# Designing a minibinder against peroxyureidoacrylate/ureidoacrylate amidohydrolase

A loop tryptophan marks this site on the target, peroxyureidoacrylate/ureidoacrylate amidohydrolase from Bacillales, where it meets a tyrosine from a 76-residue minibinder. Every structure and outcome here is computed, with no experimental confirmation.

Target sequence: MKQALLVVDMQEIFFDLPENALYQRDRLTTKVNQLIAKARTVDCPVIFIQHTSYTAGEDLYVDTPEWEIYHKLDRQDKDPVFRKTKWDAFYQTELLPWLQKNQIQQLIFAGAQTEFCIDTSMRAAYSLGYQQNIVIKDGTSTLDSSVLRADQIIAHHENVWNGRFAQVLSVEDVQFQS

Starting binder: GSDDGNSVYGSDEFNPDSEAAKARRAVRLIAYPRRAELKKAEPSPENDAEIEYLHAVLAALKTATVEEMRAWLERQ

Folding the sequences together gives this model.
């Protein structure tokens, strides 16, 4: 099965202001870089999704420092980058055409935020026919909400996803294929 | 606060023309460029304090009322 790694919205804004800091952000960064390294050993594409606003004064306004993909990720110039303006990484982006052109059949998801862009994009992928996806255990993150702690949000979503919308696997257990 | 969601961005997408959304954009239009300019300038205790102050202004936007944001804007 031809695979692609989707690194969703790992951008400087989550590392700039303390109140925007993802739950266990350093561990998340390490896990994402481990995934990237595994994908590269078999030439699996590493795709970055970059949430972007084109309206000045909005968060993640294009070309601002906070909008940049996080500098500690092992991104290469050859890695595709798709800019999105909504929660859904497929909505009005070139992601789906690119996946079809490259005959991708399985998506591996990591990044942020668990209950927003990750959940929306993974469910959109499922509806588009990508129904053998993988989401990495503790490979997504978010913030505390007024209702649930971040660890509860992550665990809840992993429980809902697993066996229904994706397979939840650890970085150690995921197997990349050329 | 008026927004008890936990998204870092996109919370104004549903109602981008609300007075709160407009005020937050107006604050960011001042605070982000000013902070970026100070980060490029020669370090000093004064510049570091202003960067930290603008940081706090940006952080407060999640829970700030429209009245608070407008009062800040009038002082600029």
């Amino acid at each position: 099965m031809k695979q692609a790694l989707l690194v969703v919205d790992m951008q400087e804004i989550f590392f700039d202001l303390p109140e925007n800091a993802l739950y266990q952000r350093d561990r998340l960064t390490t896990k994402v870089n481990q995934l990237i390294a595994k994908a590269r050993t078999v030439d699996c594409p590493v795709i970055f999704i970059q949430h972007t606003s084109y309206t000045a004064g909005e968060d993640l306004y294009v070309d601002t420092p906070e909008w940049e993909i996080y500098h500690k990720l092992d991104r290469q110039d050859k890695d595709p980058v798709f800019r999105k303006t909504k929660w859904d990484a497929f909505y009005q982006t070139e992601l789906l055409p690119w996946l079809q052109k490259n005959q991708i059949q399985q998506l591996i998801f990591a990044g942020a935020q668990t209950e927003f862009c990750i959940d929306t994009s993974m469910r959109a992928a499922y509806s588009l026919g990508y129904q053998q996806n993988i989401v990495i255990k503790d490979g997504t993150s978010t913030l505390d909400s007024s209702v649930l702690r971040a660890d509860q949000i992550i665990a809840h979503h992993e429980n809902v996803w697993n066996g229904r919308f994706a397979q939840v696997l650890s970085v150690e257990d995921v197997q990349f294929q050329s | 606060g008026s927004d008890d969601g936990n998204s870092v961005y996109g919370s104004d997408e549903f109602n981008p023309d609300s007075e709160a959304a407009k005020a937050r954009r107006a604050v960011r239009l001042i605070a982000y460029p000013r902070r970026a300019e100070l980060k490029k300038a020669e370090p000093s205790p004064e510049n570091d304090a202003e960067i930290e102050y603008l940081h706090a202004v940006l952080a407060a936007l999640k829970t700030a009322t429209v009245e608070e944001m407008r009062a800040w804007l009038e002082r600029q």

The binder's N-terminal loop sets Y9 among target F14, H51, L60, W87 and C117. Helix 1 faces acidic target residues, including D16, D59 and E66, while helix 2 meets target L17 and E19. Each variant is built on the current lead, initially this starting binder.

## V8I

What does a larger branched residue do in the loop?

Prediction: V8I ranks about the same and is not kept. Isoleucine retains target I13, F14 and N20, trades L143 for L60, and loses a backbone hydrogen bond to Q113. Binder S7 and Y9 gain hydrogen bonds, perhaps compensating.

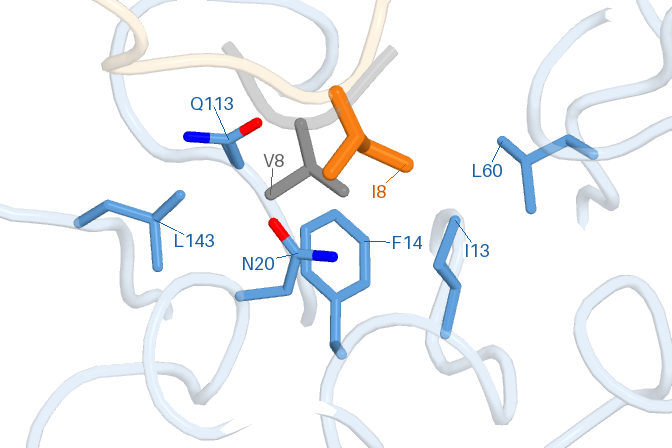
V8I near target I13, F14 and L60, with the old side chain gray, the new orange and target residues blue. In every panel, a dashed line is a polar contact in that particular model; some don't hold up in repeat predictions, and the text doesn't count them.

## V8A/Y9L

What if both loop residues shrink?

Prediction: The modelled interaction holds steady, and the lead stays. The binder shifts, placing A8 against target F116 and L9 against I13, F14, D59 and L60. This repacking may offset the lost hydrogen bonds.

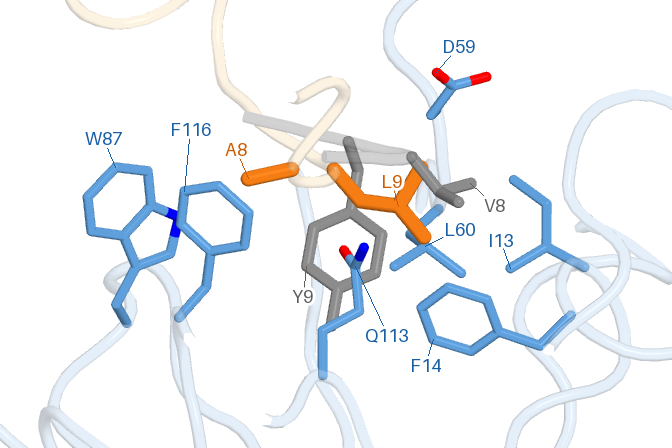
V8A/Y9L near target I13, F14, L60 and F116.

## R28Q/H55K

How does a mutation in each helix fare?

Prediction: R28Q/H55K ranks far lower, with no reliable placement. Neutral glutamine cannot preserve R28's salt bridge to target D59, and lysine replaces a ring resting on target L17. Either could contribute.

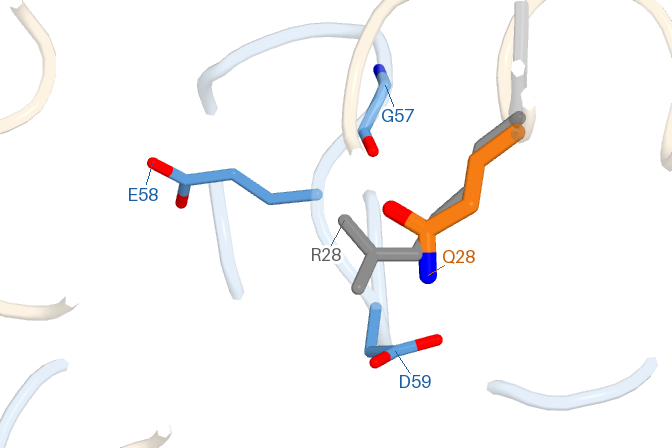
R28Q overlaid on the earlier pose, near target G57, E58 and D59.

## R25T/Y32K

What if a positive charge moves along helix 1?

Prediction: R25T/Y32K is expected to reduce affinity, and its pose is uncertain. In the lead, R25 lies against target G57 and E58, and Y32 against E66. Losing arginine's reach or tyrosine's ring may cost packing.

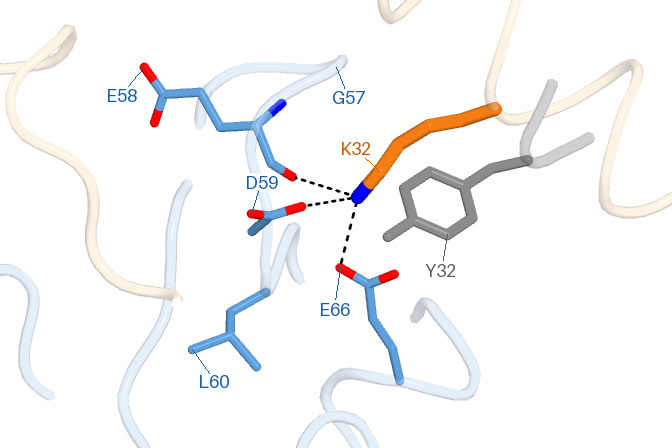
Y32K near target E58, D59 and E66.

## D4T

Does the loop's aspartate matter?

Prediction: D4T leaves the ranking essentially unchanged and is set aside. Aspartate touches target S146 and forms a backbone hydrogen bond with it, whereas threonine finds no lasting partner. That contact seems dispensable.

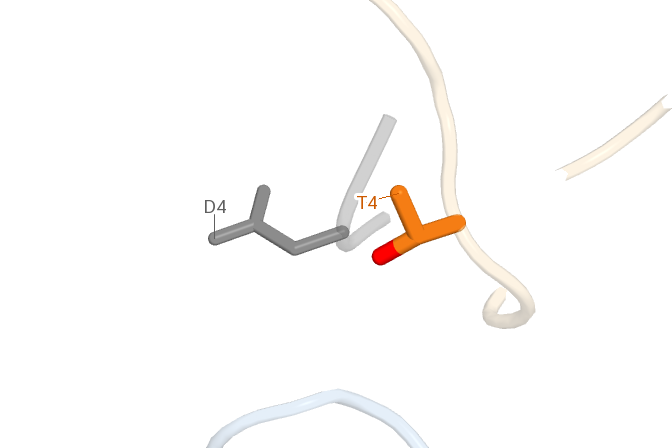
D4T, with the old binder overlaid on the new pose.

## Y9N

What happens when an amide replaces the loop's tyrosine?

Prediction: The modelled interaction gets weaker, and the binder has no dependable pose. Y9 hydrogen-bonds to target D9 and nestles against F14, L60 and W87. Small, polar asparagine probably offers too little hydrophobic surface.

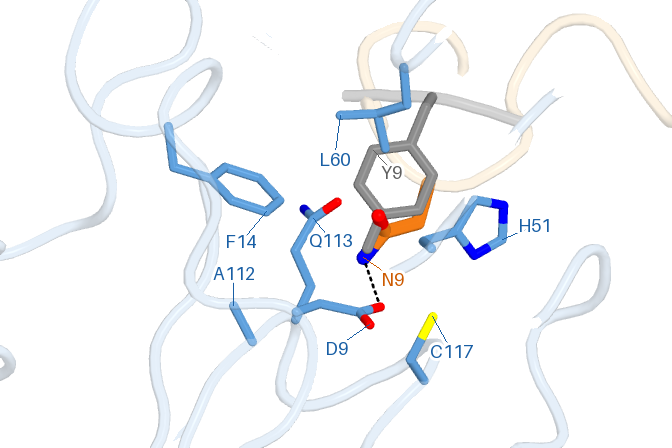
Y9N near target D9, F14, H51 and L60.

## Y9T/G10K/R28S

How do these loop and helix mutations combine?

Prediction: The variant underperforms severely in silico and cannot be placed reliably. It removes Y9's ring and the charge facing target D59, and adds bulk where G10 grazes target W87. Their effects cannot be separated.

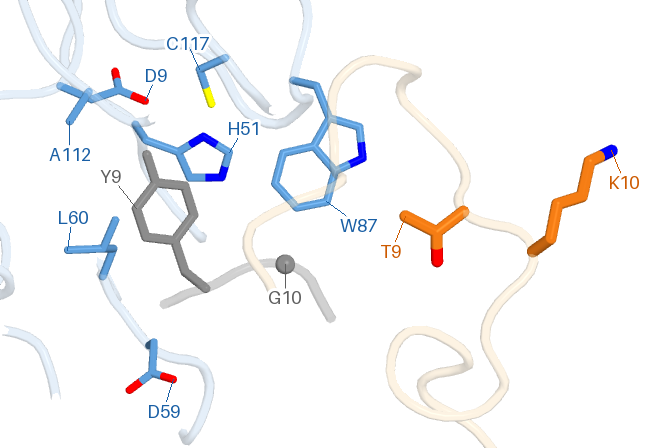
Y9T/G10K overlaid on the earlier pose, near target D9, H51 and W87.

## R28F/Y32K/K39H

What if helix 1 rearranges its rings and charges?

Prediction: A large drop in affinity is expected, with the pose unresolved. The lead's R28 and K39 form salt bridges with target D59 and D16, respectively. Replacing both, along with Y32, plausibly spoils the match to this acidic surface.

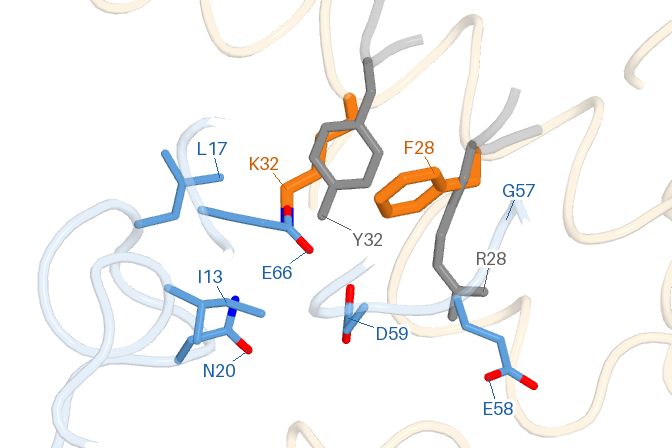
R28F/Y32K near target G57, D59 and E66.

## G5P/V8I/R35Y

What does isoleucine do alongside a loop proline and a helix 1 tyrosine?

Prediction: G5P/V8I/R35Y ranks higher and becomes the current lead. R35's salt bridges to target D16 and E66 give way to a tyrosine that hydrogen-bonds to D16 and covers D16 and L17. P5 brushes target L143 and D144 and may stiffen the loop. V8I alone is neutral, suggesting the gain needs at least one of the other mutations.

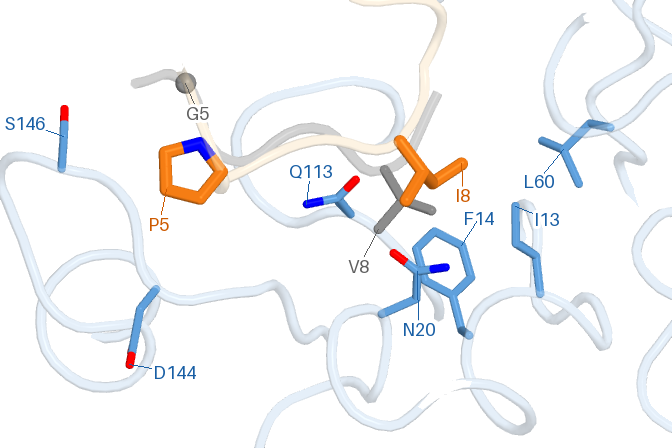
G5P/V8I near target I13, F14, L60 and D144.

## E13Y/L58E

What if the loop loses a glutamate and helix 2 gains one?

Prediction: The modelled interaction gets much weaker, leaving no trustworthy pose. Tyrosine cannot keep E13's salt bridge to target K86, while E58 puts charge where leucine meets hydrophobic target L17.

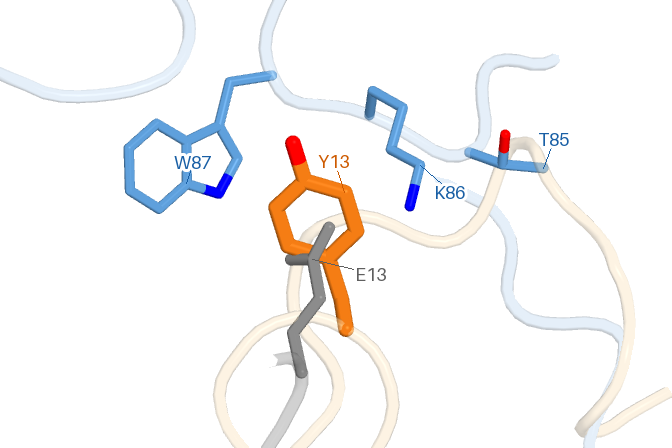
E13Y overlaid on the earlier pose, near target T85, K86 and W87.

## P33M

What follows from replacing a proline in helix 1?

Prediction: P33M is expected to enhance affinity and is carried forward. Proline has no stable target contact, and methionine only skims target T64. Binder A36 and K62 newly meet target P65 and E19, respectively, so removing proline may let the binder settle more closely.

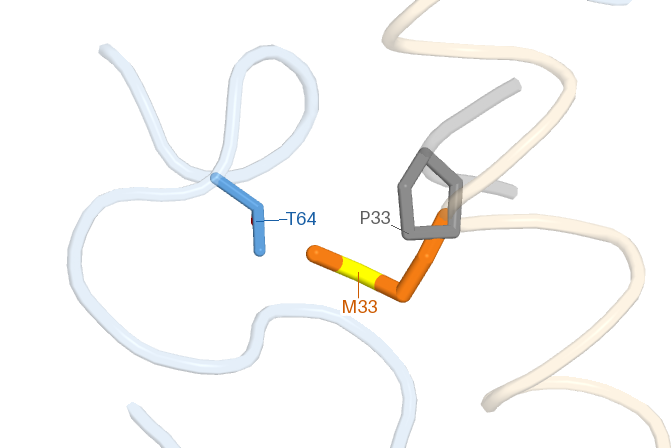
P33M beside target T64.

## F14L/H55T

How do smaller residues in the loop and helix 2 fare?

Prediction: F14L/H55T outperforms the current lead in silico and replaces it. T55 keeps target L17 but gives up histidine's contacts with P18 and E19. Binder position 14 has no steady target contact before or after. The contacts do not explain the gain.

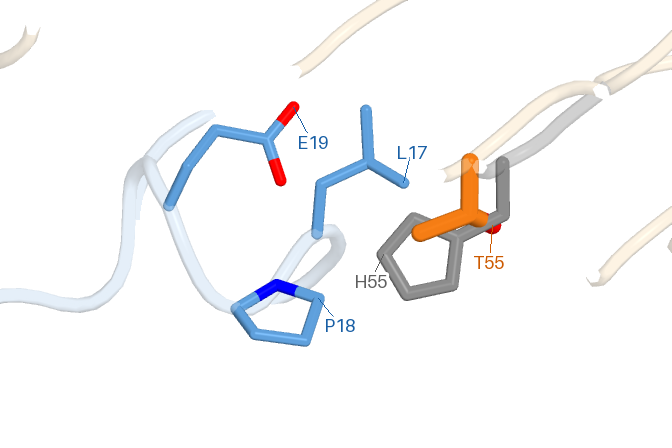
H55T near target L17, P18 and E19.

## D4Q/N6L/L58W

What do loop mutations plus a helix 2 tryptophan do?

Prediction: This variant ranks far lower, and its placement is unclear. In the lead, D4 rests on target S145 and N6 makes only glancing contacts. Tryptophan might crowd target L17, though its effect is not isolated.

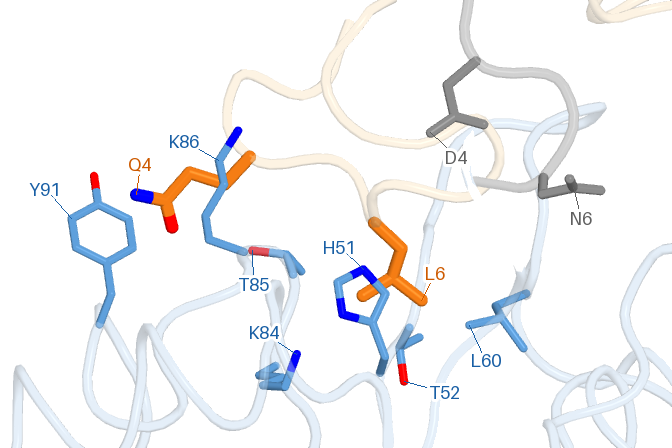
D4Q/N6L overlaid on the earlier pose, with target H51, K84 and K86.

## Y9F/P16S

What if the loop loses a hydroxyl and a proline?

Prediction: Expected affinity is about the same, so the lead stays. F9 still sits among target H51, W87 and C117, without tyrosine's hydrogen bonds to D9, A112 and Q113. Binder position 16 remains off the interface. Packing appears to matter more than the hydroxyl.

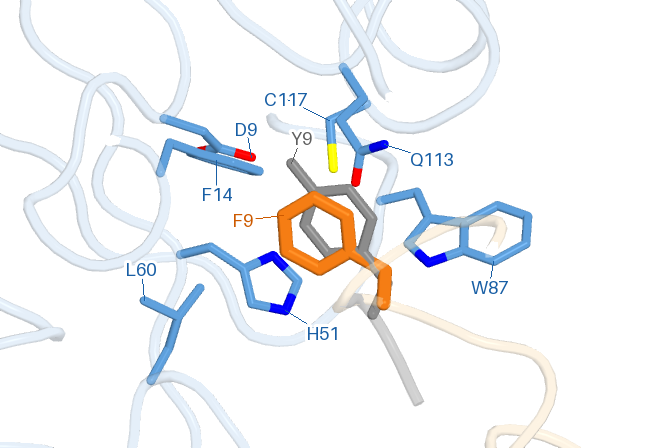
Y9F near target D9, H51, W87 and C117.

## Y32N/Y35R

How does helix 1 respond to replacing these tyrosines?

Prediction: Y32N/Y35R underperforms heavily in silico, without a settled pose. The lead's Y32 spans target T64, P65 and E66, hydrogen-bonding to the E66 backbone, while Y35 covers target D16 and L17. The starting binder accommodates R35, which casts suspicion on Y32N without isolating it.

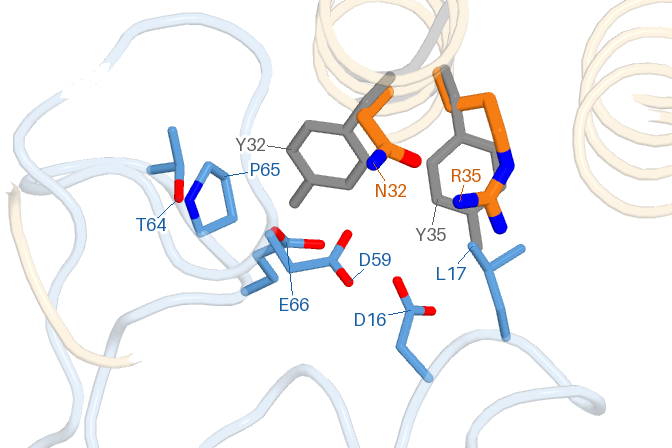
Y32N/Y35R overlaid on the earlier pose, near target D16, L17, P65 and E66.

## R25H/Y32H

What do histidines do along helix 1?

Prediction: R25H/Y32H is expected to reduce affinity sharply, and no clear pose emerges. Shorter and mostly neutral, histidine may reproduce neither R25's reach to target E58 nor Y32's coverage of target P65.

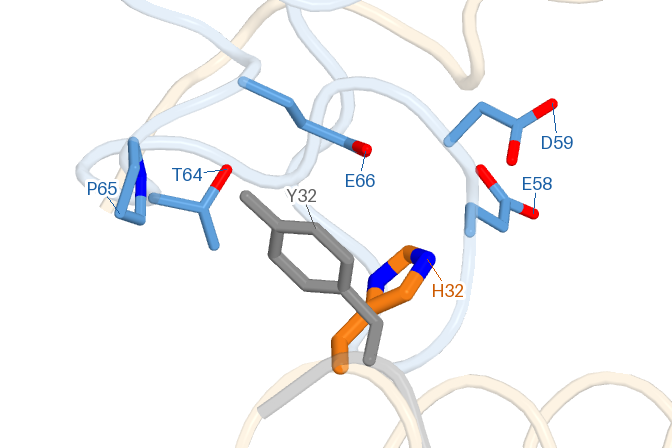
Y32H overlaid on the earlier pose, near target T64, P65 and E66.

## D4N/E13F/A23L

What if the loop sheds negative charge and helix 1 gains a leucine?

Prediction: The variant ranks about level and is not adopted. N4 and F13 only brush target F116 and K86, respectively, and L23 has no steady target partner. The K86 salt bridge thus looks optional, making L58E the likelier cause of the E13Y/L58E drop.

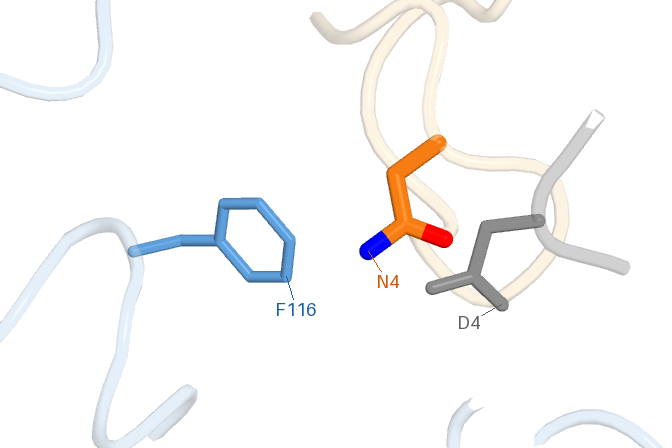
D4N near target F116, with the old binder overlaid on the new pose.

## The resulting design

The best design carries G5P/V8I/F14L/P33M/R35Y/H55T. It ranks far higher than the start, and its interface is predicted with confidence.

Final binder: GSDDPNSIYGSDELNPDSEAAKARRAVRLIAYMRYAELKKAEPSPENDAEIEYLTAVLAALKTATVEEMRAWLERQ

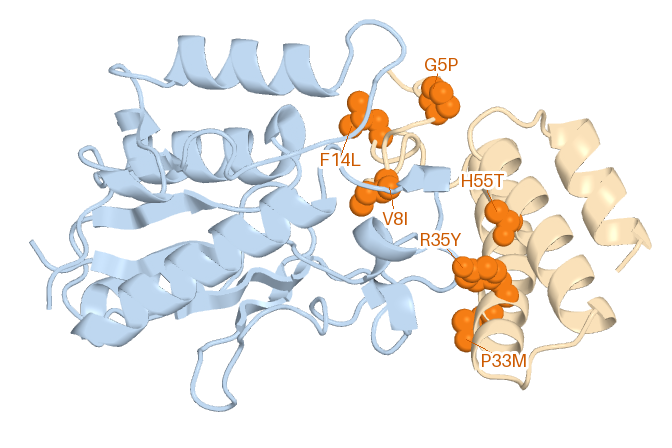
The final complex, with the target pale blue, the binder pale orange and mutated side chains as orange spheres.

## What this target wants from a binder

In the binder's loop, the predictions favor a branched hydrophobic residue at position 8, against target I13 and F14, and tyrosine or phenylalanine at 9, beside target W87. The smaller A8/L9 pair is tolerated with a shifted pose.

Along helix 1, they favor arginines at 25 and 28 facing target E58 and D59, tyrosines at 32 and 35 covering target P65 and L17, and methionine over proline at 33. In helix 2, T55 and L58 rest on target L17. Apart from P33M, these helix preferences are inferred from combined mutations.

The predictions disfavor small polar residues at binder position 9, and every combination tried that replaces R25, R28, Y32 or L58. The acidic side chains at binder positions 4 and 13 appear replaceable.